Client: The target is a bacterial endonuclease, with this sequence: MKPWYVYILRCADDTLYTGITNDLEMRLRTHAEGRGAKYTRGRLPVELLYREQATSRGEATRREMAIKRLPRQGKLALVGGQGG

The starting antibody Fv, numbered sequentially along each chain, is: VH: DVQLVESGGGLVQPGGSLRLSCTVSGISLKLYGITWVRQAPGKGLEYIGYIFSSGATQYADSVKGRFTISKDTSKNTVYLQMNSLRAEDTAVYYCARGLGGNTAMNLWGQGTLVTVSS VL: DIQMTQSPSTLSASVGDRVTITCQSSQNIKNDEAVSWYQQKPGKAPKLLIYWASILQSGVPSRFSGSGSGTEFTLTISSLQPDDFATYYCAGRVGLSPLTFGQGTKLEIK

Backbone model:
Amino acid sequence: MKPWYVYILRCADDTLYTGITNDLEMRLRTHAEGRGAKYTRGRLPVELLYREQATSRGEATRREMAIKRLPRQGKLALVGGQGG
Amino acid sequence: DVQLVESGGGLVQPGGSLRLSCTVSGISLKLYGITWVRQAPGKGLEYIGYIFSSGATQYADSVKGRFTISKDTSKNTVYLQMNSLRAEDTAVYYCARGLGGNTAMNLWGQGTLVTVSS
Amino acid sequence: DIQMTQSPSTLSASVGDRVTITCQSSQNIKNDEAVSWYQQKPGKAPKLLIYWASILQSGVPSRFSGSGSGTEFTLTISSLQPDDFATYYCAGRVGLSPLTFGQGTKLEIK
Repeated sequence: MKPWYVYILRCADDTLYTGITNDLEMRLRTHAEGRGAKYTRGRLPVELLYREQATSRGEATRREMAIKRLPRQGKLALVGGQGG
Repeated sequence: DVQLVESGGGLVQPGGSLRLSCTVSGISLKLYGITWVRQAPGKGLEYIGYIFSSGATQYADSVKGRFTISKDTSKNTVYLQMNSLRAEDTAVYYCARGLGGNTAMNLWGQGTLVTVSS
Repeated sequence: DIQMTQSPSTLSASVGDRVTITCQSSQNIKNDEAVSWYQQKPGKAPKLLIYWASILQSGVPSRFSGSGSGTEFTLTISSLQPDDFATYYCAGRVGLSPLTFGQGTKLEIK
């Protein structure tokens, strides 16, 4: 089974987008080609800032909701904690 | 561990060409972009260009039209093709990875020296 | 493209001193995301100290701190140690424009 990810993109207008996927490479390509979320289609190019693996889709969804509620500084703190 | 290793530096005559490689381990170039930065002897750091995970590229004005960045994701390697070289291109060339794309470069290669001289 | 102007170009200081290096951008940098600070010693690659203006990179001593917003950003070393004598660079950009480095500040032992 493919792992689930929660991820954060930096958009061209410096806003942050949070999503989930079980295929991060394909999802980034979808965003980059302008076939992703409505939010990111108007804000290309985007760049991956953060990813974290979740044990299930349900866990990924809960993490996505929690991350979306964080203020910008909180989201950036997650990025800084991911090391290499 | 994530590592970046530059190679391909050397001595080249003005007007010549040289291709540098940046071999990346520990992260996928399908997910992350790579920055090129150079430093002339005794001088400061200068941004050269960036390749996005998508394959799109961005260049500093000083090299636009002469330098091309590409990648081979099957080899997890980024290339810097340098054409029409000038004496002012003499520098140590670094590849780097950023936390924020090309903004928070937390990982750098060791650099490779390019000398452009008659 | 923006310009990043560092001051001073050279700074002489003693172990234990508090030092401040300033970086001025030619354009307003929205918030803190696009500003970072690097340390470089001769013959070595740069090392990230501070990113997004104020966040300390993992493994960097807490005597380093960054602050600022808009057009003015600072790096502060609260109590200089022998290992801190090096050249320091800021870097910044607006949006996804090309990154620009400051010209550098050489911190020398007094």

Consultant: All structures and binding outcomes here are predictions, with no experimental measurements behind them.

Client: The first variant pairs VH N106H with VL L96M. VH N106 grazes target G83 and G84, and VL L96 rests on target A12 and P45. Good or bad for binding?

Consultant: Very good, by prediction, so this becomes the current lead. The histidine packs on G84, the target's last residue, and hydrogen-bonds to its backbone. The methionine keeps the leucine's contacts and adds target R10. Both may help, though VL Y51 loses a hydrogen bond to target G80.

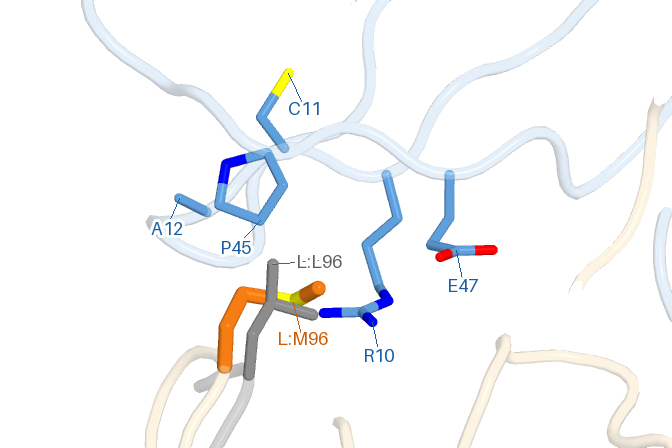
VL L96M beside target R10, A12 and P45, with the old side chain gray, the new one orange and target residues blue. Here and below, any dashes link polar atoms that lie close in one sampled model; a bond that most other predictions lack is treated as absent in the text.

Client: VH L99 skims target L49, V79 and G80, while VL E33 lies against the similarly charged target D14. Does VH L99H with VL E33N compromise binding relative to the current lead?

Consultant: Yes, it compromises predicted binding. The histidine settles on target V79 and G80, but VL W52 trades V79 for target R10, and the asparagine hardly reaches target R72 and L76. Losing an acid near that arginine may outweigh any relief from repulsion, though either swap could be responsible.

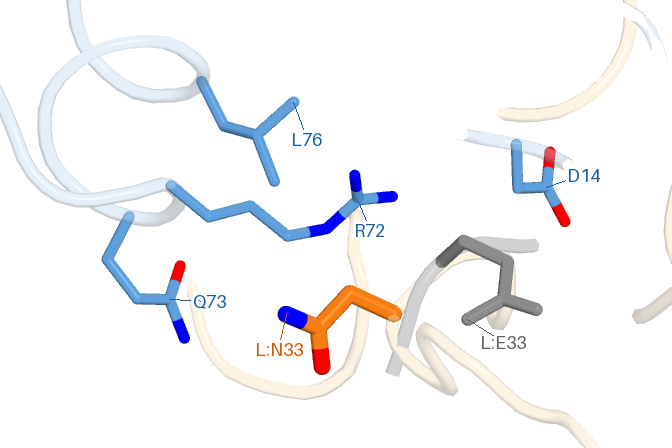
VL E33N with target D14, R72 and L76.

Client: VH K30 packs against target E25. Would VH K30Q be a step backward?

Consultant: Yes, modelled binding worsens. Glutamine still touches E25 but offers that acid no positive charge, which probably matters. Elsewhere, VL E33 gains a salt bridge to target R10, while packing on target G84 and P45 is lost.

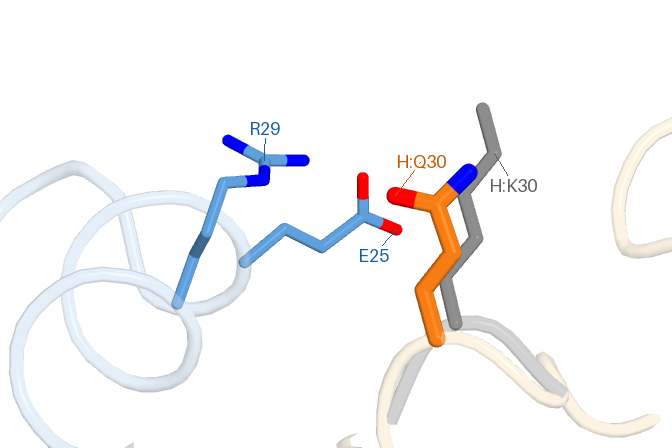
VH K30Q near target E25 and R29.

Client: VL G95 only brushes target R10, A12 and D14. Would VL G95I help or hurt?

Consultant: Help, according to the prediction, and it joins the current lead. Isoleucine packs against target D13 and D14, apparently filling space that glycine leaves empty. VH N102 also gains a hydrogen bond to target R10, although VL M96 and VH L107 give up some packing.

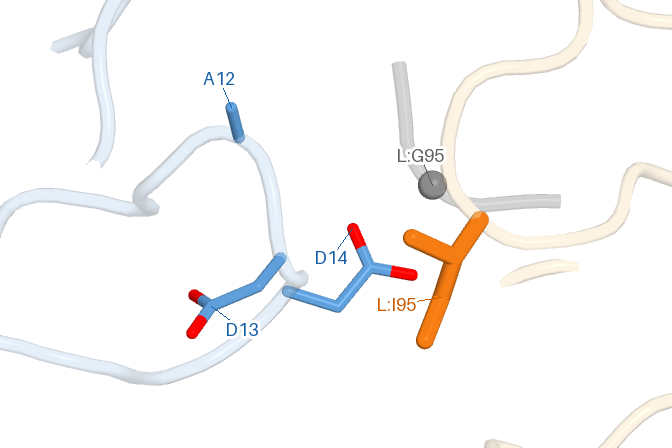
VL G95I beside target A12, D13 and D14.

Client: In this lead, VH K30 forms a salt bridge with target E25, and VL E33 forms one with target R72 while touching target L76. Suppose VH K30Q and VL E33D were introduced. What would happen to binding?

Consultant: It is expected to weaken. The glutamine keeps only the packing on E25, and the shorter aspartate makes no lasting contact. Losing both salt bridges is the likely cost.

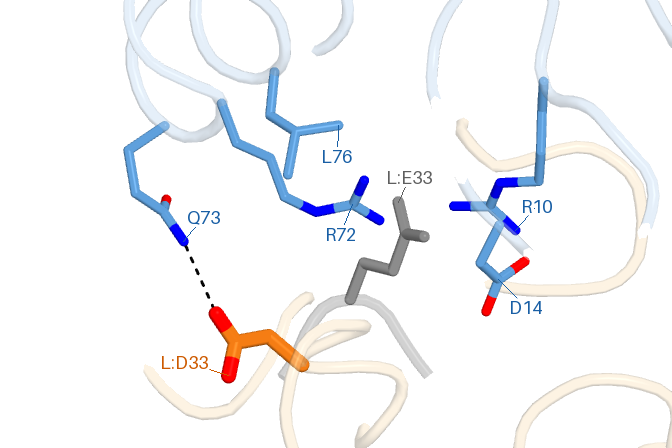
VL E33D with target D14, R72 and L76.

Client: VH Y50 packs on target E47 and hydrogen-bonds to it. Hypothetically, would VH Y50F make binding worse or better?

Consultant: Much worse, as modelled. Phenylalanine scarcely meets E47, and the binder shifts on the target. The swap removes only a hydroxyl, so that hydrogen bond seems to anchor the arrangement.

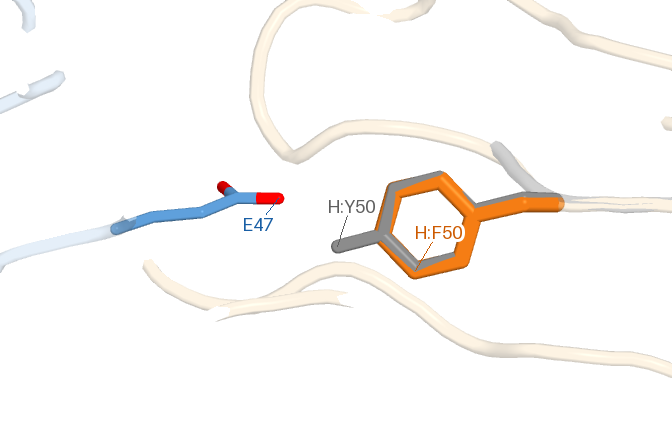
VH Y50F near target E47, with the old binder laid onto the new pose.

Client: Now VH Y50F comes with VH L107S, so the tyrosine bonded to target E47 changes along with a leucine at the fringe of target G84. Good or bad?

Consultant: Very bad, by prediction. The variant has no reliable placement on the target, so its contacts cannot be read. The missing hydroxyl could account for much of this, leaving the serine's share unknown.

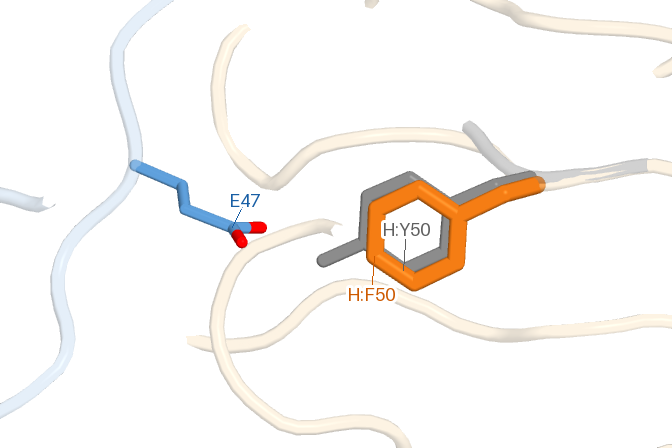
VH Y50F near target E47, with the variant laid onto the earlier design's pose.

Client: VH N102 hydrogen-bonds to target R10, and VL N31 lightly touches target D14 and R72. Does VH N102Y with VL N31Y compromise binding?

Consultant: No, it roughly matches the current lead in the predictions, and neither swap is kept. VH Y102 finds no stable partner, while VL Y31 lies against D14 and R72. The new packing may offset the lost hydrogen bond.

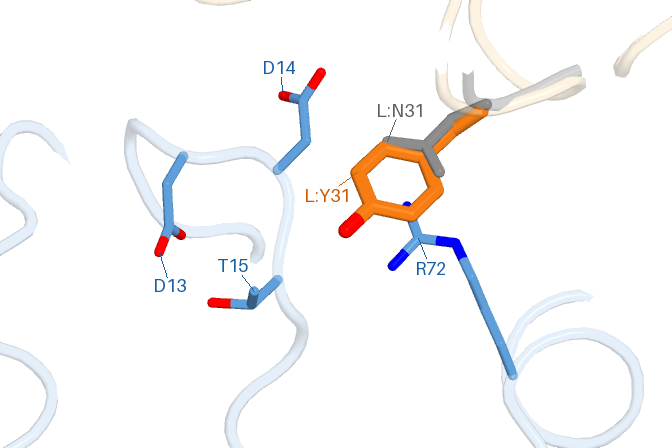
VL N31Y beside target D14 and R72.

Client: VH L99 makes only glancing contact with target L49 and V79. Would VH L99R be a step backward?

Consultant: Yes, a big one for predicted binding, even though arginine hydrogen-bonds to the backbone of target Q82. The contacts do not explain the drop. Perhaps a long, charged side chain is costly beside this largely nonpolar patch.

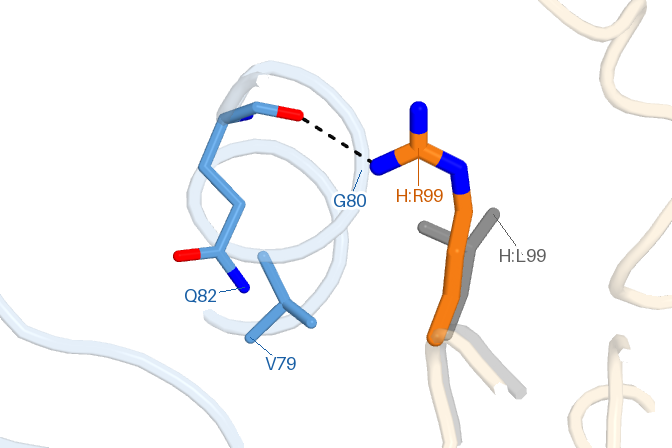
VH L99R with target V79, G80 and Q82.

Client: VL N31 sits at the edge of target D14 and R72, and VL E33 pairs with R72 and packs on target L76. Would VL N31D with VL E33N help or hurt?

Consultant: Hurt, and badly, in the model. Both new residues only graze R72, and VL W52 comes off target G80. An acid at VL 31 apparently cannot replace the salt bridge from VL 33 here.

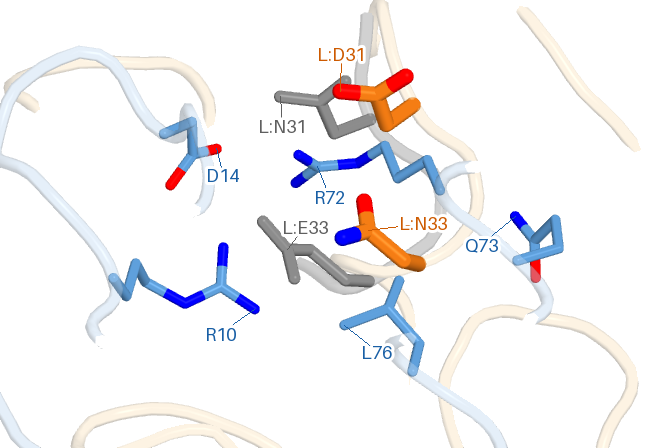
VL E33N and VL N31D with target D14, R72 and L76.

Client: VH H106 packs on target G84 and bonds to its backbone, while VL N31 skims target D14 and R72. Suppose VH H106N and VL N31D were introduced?

Consultant: Binding is expected to weaken sharply. The asparagine keeps the hydrogen bond but loses the packing, and the aspartate touches R72 without a salt bridge. VL W52 leaves target G80, though VL Y51 bonds to it and VL I55 reaches target L76. The missing histidine ring is a plausible cause, but the aspartate may contribute.

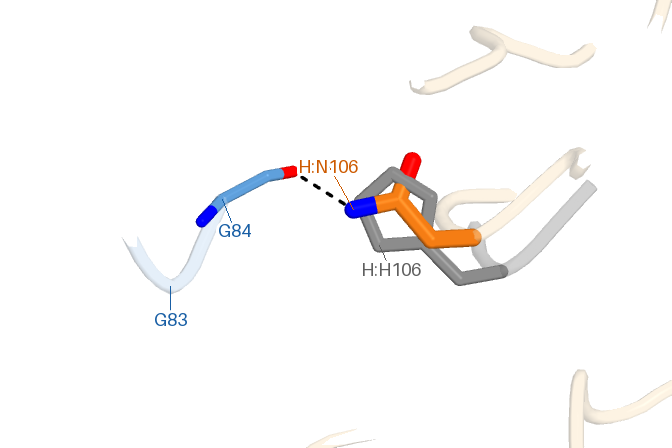
VH H106N beside target G83 and G84.

Client: VH L107 is just within reach of target G84, as framework residue VL Y51 is of target G80. Would VH L107I with VL Y51K make binding worse or better?

Consultant: Better, as computed, and both swaps enter the current lead. The isoleucine only brushes target G83, whereas the lysine packs on G80 and hydrogen-bonds to its backbone. An amine suits the free carbonyls at the end of a helix, which may explain the gain, though neither swap is tried alone.

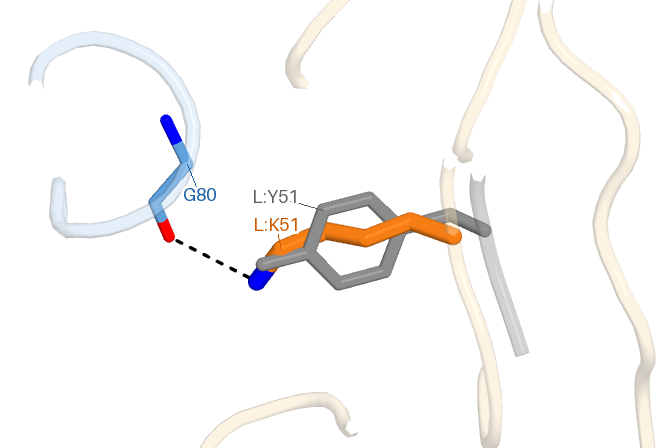
VL Y51K next to target G80.

Client: VH L99 now rests on target Q82, and VL K51 holds target G80. Good or bad for binding: VH L99F with VL K51R?

Consultant: Very bad, the prediction says, with no dependable binding arrangement left. Both replacements are bulkier and might crowd the target's tail, but there are no trustworthy contacts to confirm that.

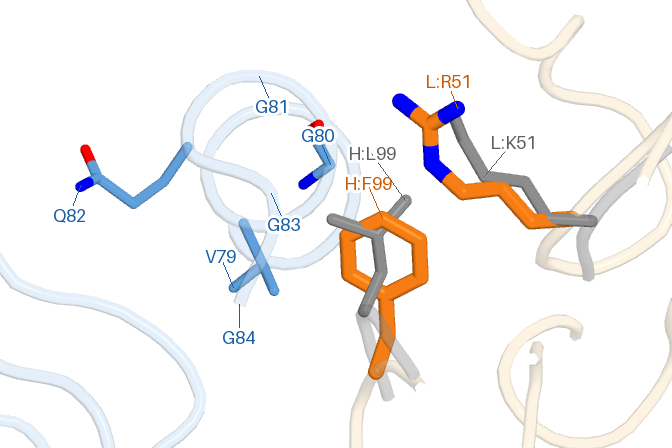
VH L99F and VL K51R with target V79, G80, Q82 and G84.

Client: VH Y50 still packs on and hydrogen-bonds to target E47. Does VH Y50A compromise binding?

Consultant: Yes, severely in the model, and the binder has no convincing position on the target. Alanine removes both ring and hydroxyl. Together with the phenylalanine result, this suggests that E47 needs its hydrogen-bond partner.

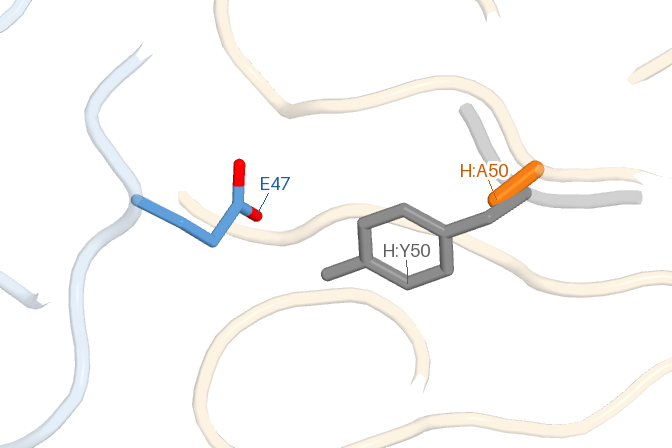
VH Y50A near target E47.

Client: VH L31 packs on target L24, E25 and L28. VL R93 forms a salt bridge with target D14 but lies near the positive target R10. Would VH L31F with VL R93A be a step backward?

Consultant: Yes, predicted binding worsens greatly. Phenylalanine keeps the leucine's contacts and adds target L48, while alanine has no steady contact. The salt bridge may be worth more than the repulsion costs, though this pair cannot separate the two swaps.

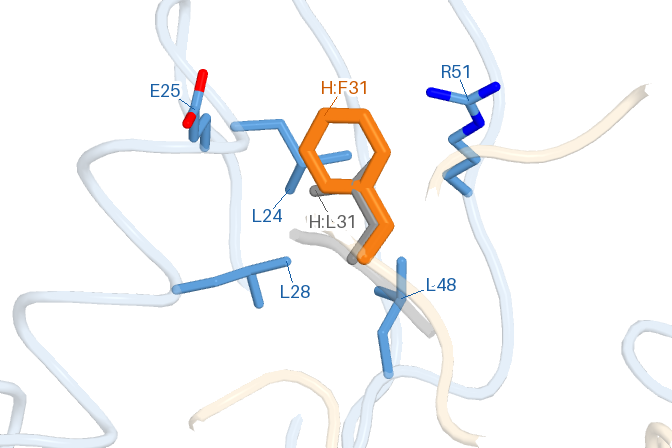
VH L31F among target L24, E25, L28 and L48.

Client: VH H106 packs on and bonds to target G84, and VL E33 now only grazes target D14. Would VH H106N with VL E33D help or hurt?

Consultant: Hurt, by a wide predicted margin. The aspartate forms salt bridges with target R10 and R72 and packs on target L76, but the asparagine merely skims target G83. Those gains apparently cannot make up for releasing G84.

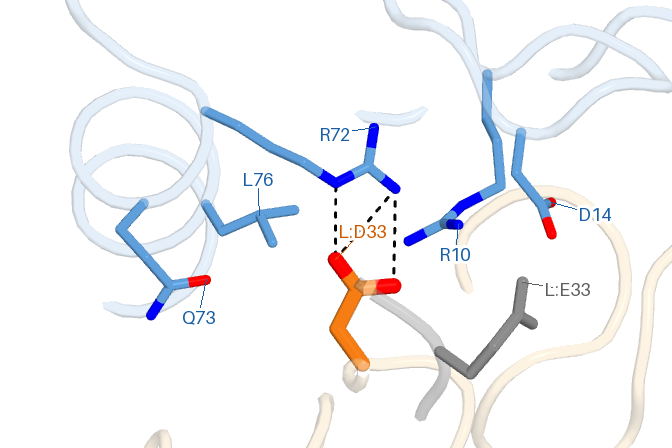
VL E33D with target R10, R72 and L76.

Client: Suppose VH H106N were introduced alone, replacing the histidine that holds target G84. What would happen?

Consultant: Modelled binding weakens sharply. Asparagine makes no persistent contact, and VH V2 and VH R97 also let go of G84. A new backbone hydrogen bond from VH G33 to target E47 does not compensate. The histidine seems to organize the grip on the tail, and its loss could explain both paired variants carrying this swap.

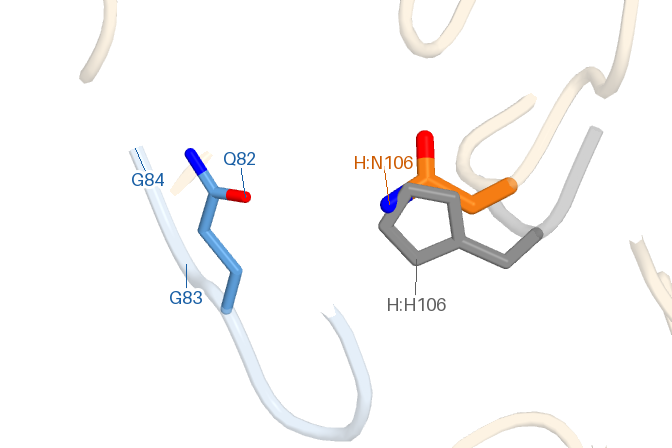
VH H106N with target Q82, G83 and G84.

Client: And VH L31F alone, where leucine sits against target L24, E25 and L28? Worse or better?

Consultant: Worse, by prediction. The ring retains those contacts and reaches target L48, so the contacts alone do not explain it; leucine may simply fit this helix better. The drop is smaller than with VL R93A included, suggesting that the arginine contributes too.

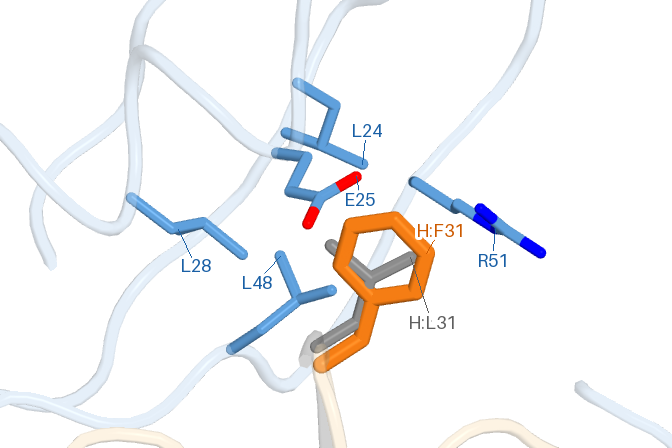
VH L31F against target L24, E25, L28 and L48.

Client: Which design comes out best overall?

Consultant: The current lead, carrying VH N106H and L107I with VL Y51K, G95I and L96M. It is predicted to bind far better than the start, with a confidently modelled interface. Its sequence is: VH: DVQLVESGGGLVQPGGSLRLSCTVSGISLKLYGITWVRQAPGKGLEYIGYIFSSGATQYADSVKGRFTISKDTSKNTVYLQMNSLRAEDTAVYYCARGLGGNTAMHIWGQGTLVTVSS VL: DIQMTQSPSTLSASVGDRVTITCQSSQNIKNDEAVSWYQQKPGKAPKLLIKWASILQSGVPSRFSGSGSGTEFTLTISSLQPDDFATYYCAGRVIMSPLTFGQGTKLEIK

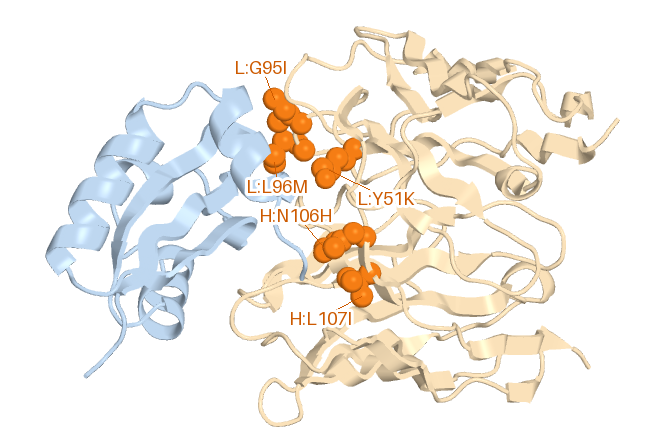
The final complex, with the target pale blue, the binder pale orange and side chains that differ from the start as orange spheres.

Client: So what does this target want from a binder?

Consultant: The predictions most clearly favor tyrosine at VH 50, hydrogen-bonding to target E47, and histidine at VH 106, holding target G84 alongside VH V2 and R97. On the target's helix, they favor lysine at VH 30 for E25 and leucine at VH 31 for L24 and L28. Target D13 and D14 suit isoleucine at VL 95, probably helped by arginine at VL 93. Lysine at VL 51 appears to suit the backbone of target G80, though that evidence comes from paired swaps. VH Y32, VH F52 and VL W52 supply aromatic packing, but no variant tests them.

The predictions argue against removing the VH 50 hydroxyl, returning VH 106 to asparagine, neutralizing VH 30, or putting phenylalanine at VH 31 or arginine at VH 99. Changes at VL 33 also fare poorly, though always in combination. Overall, they favor preserving the holds on target E47 and G84 over adding contacts at their expense.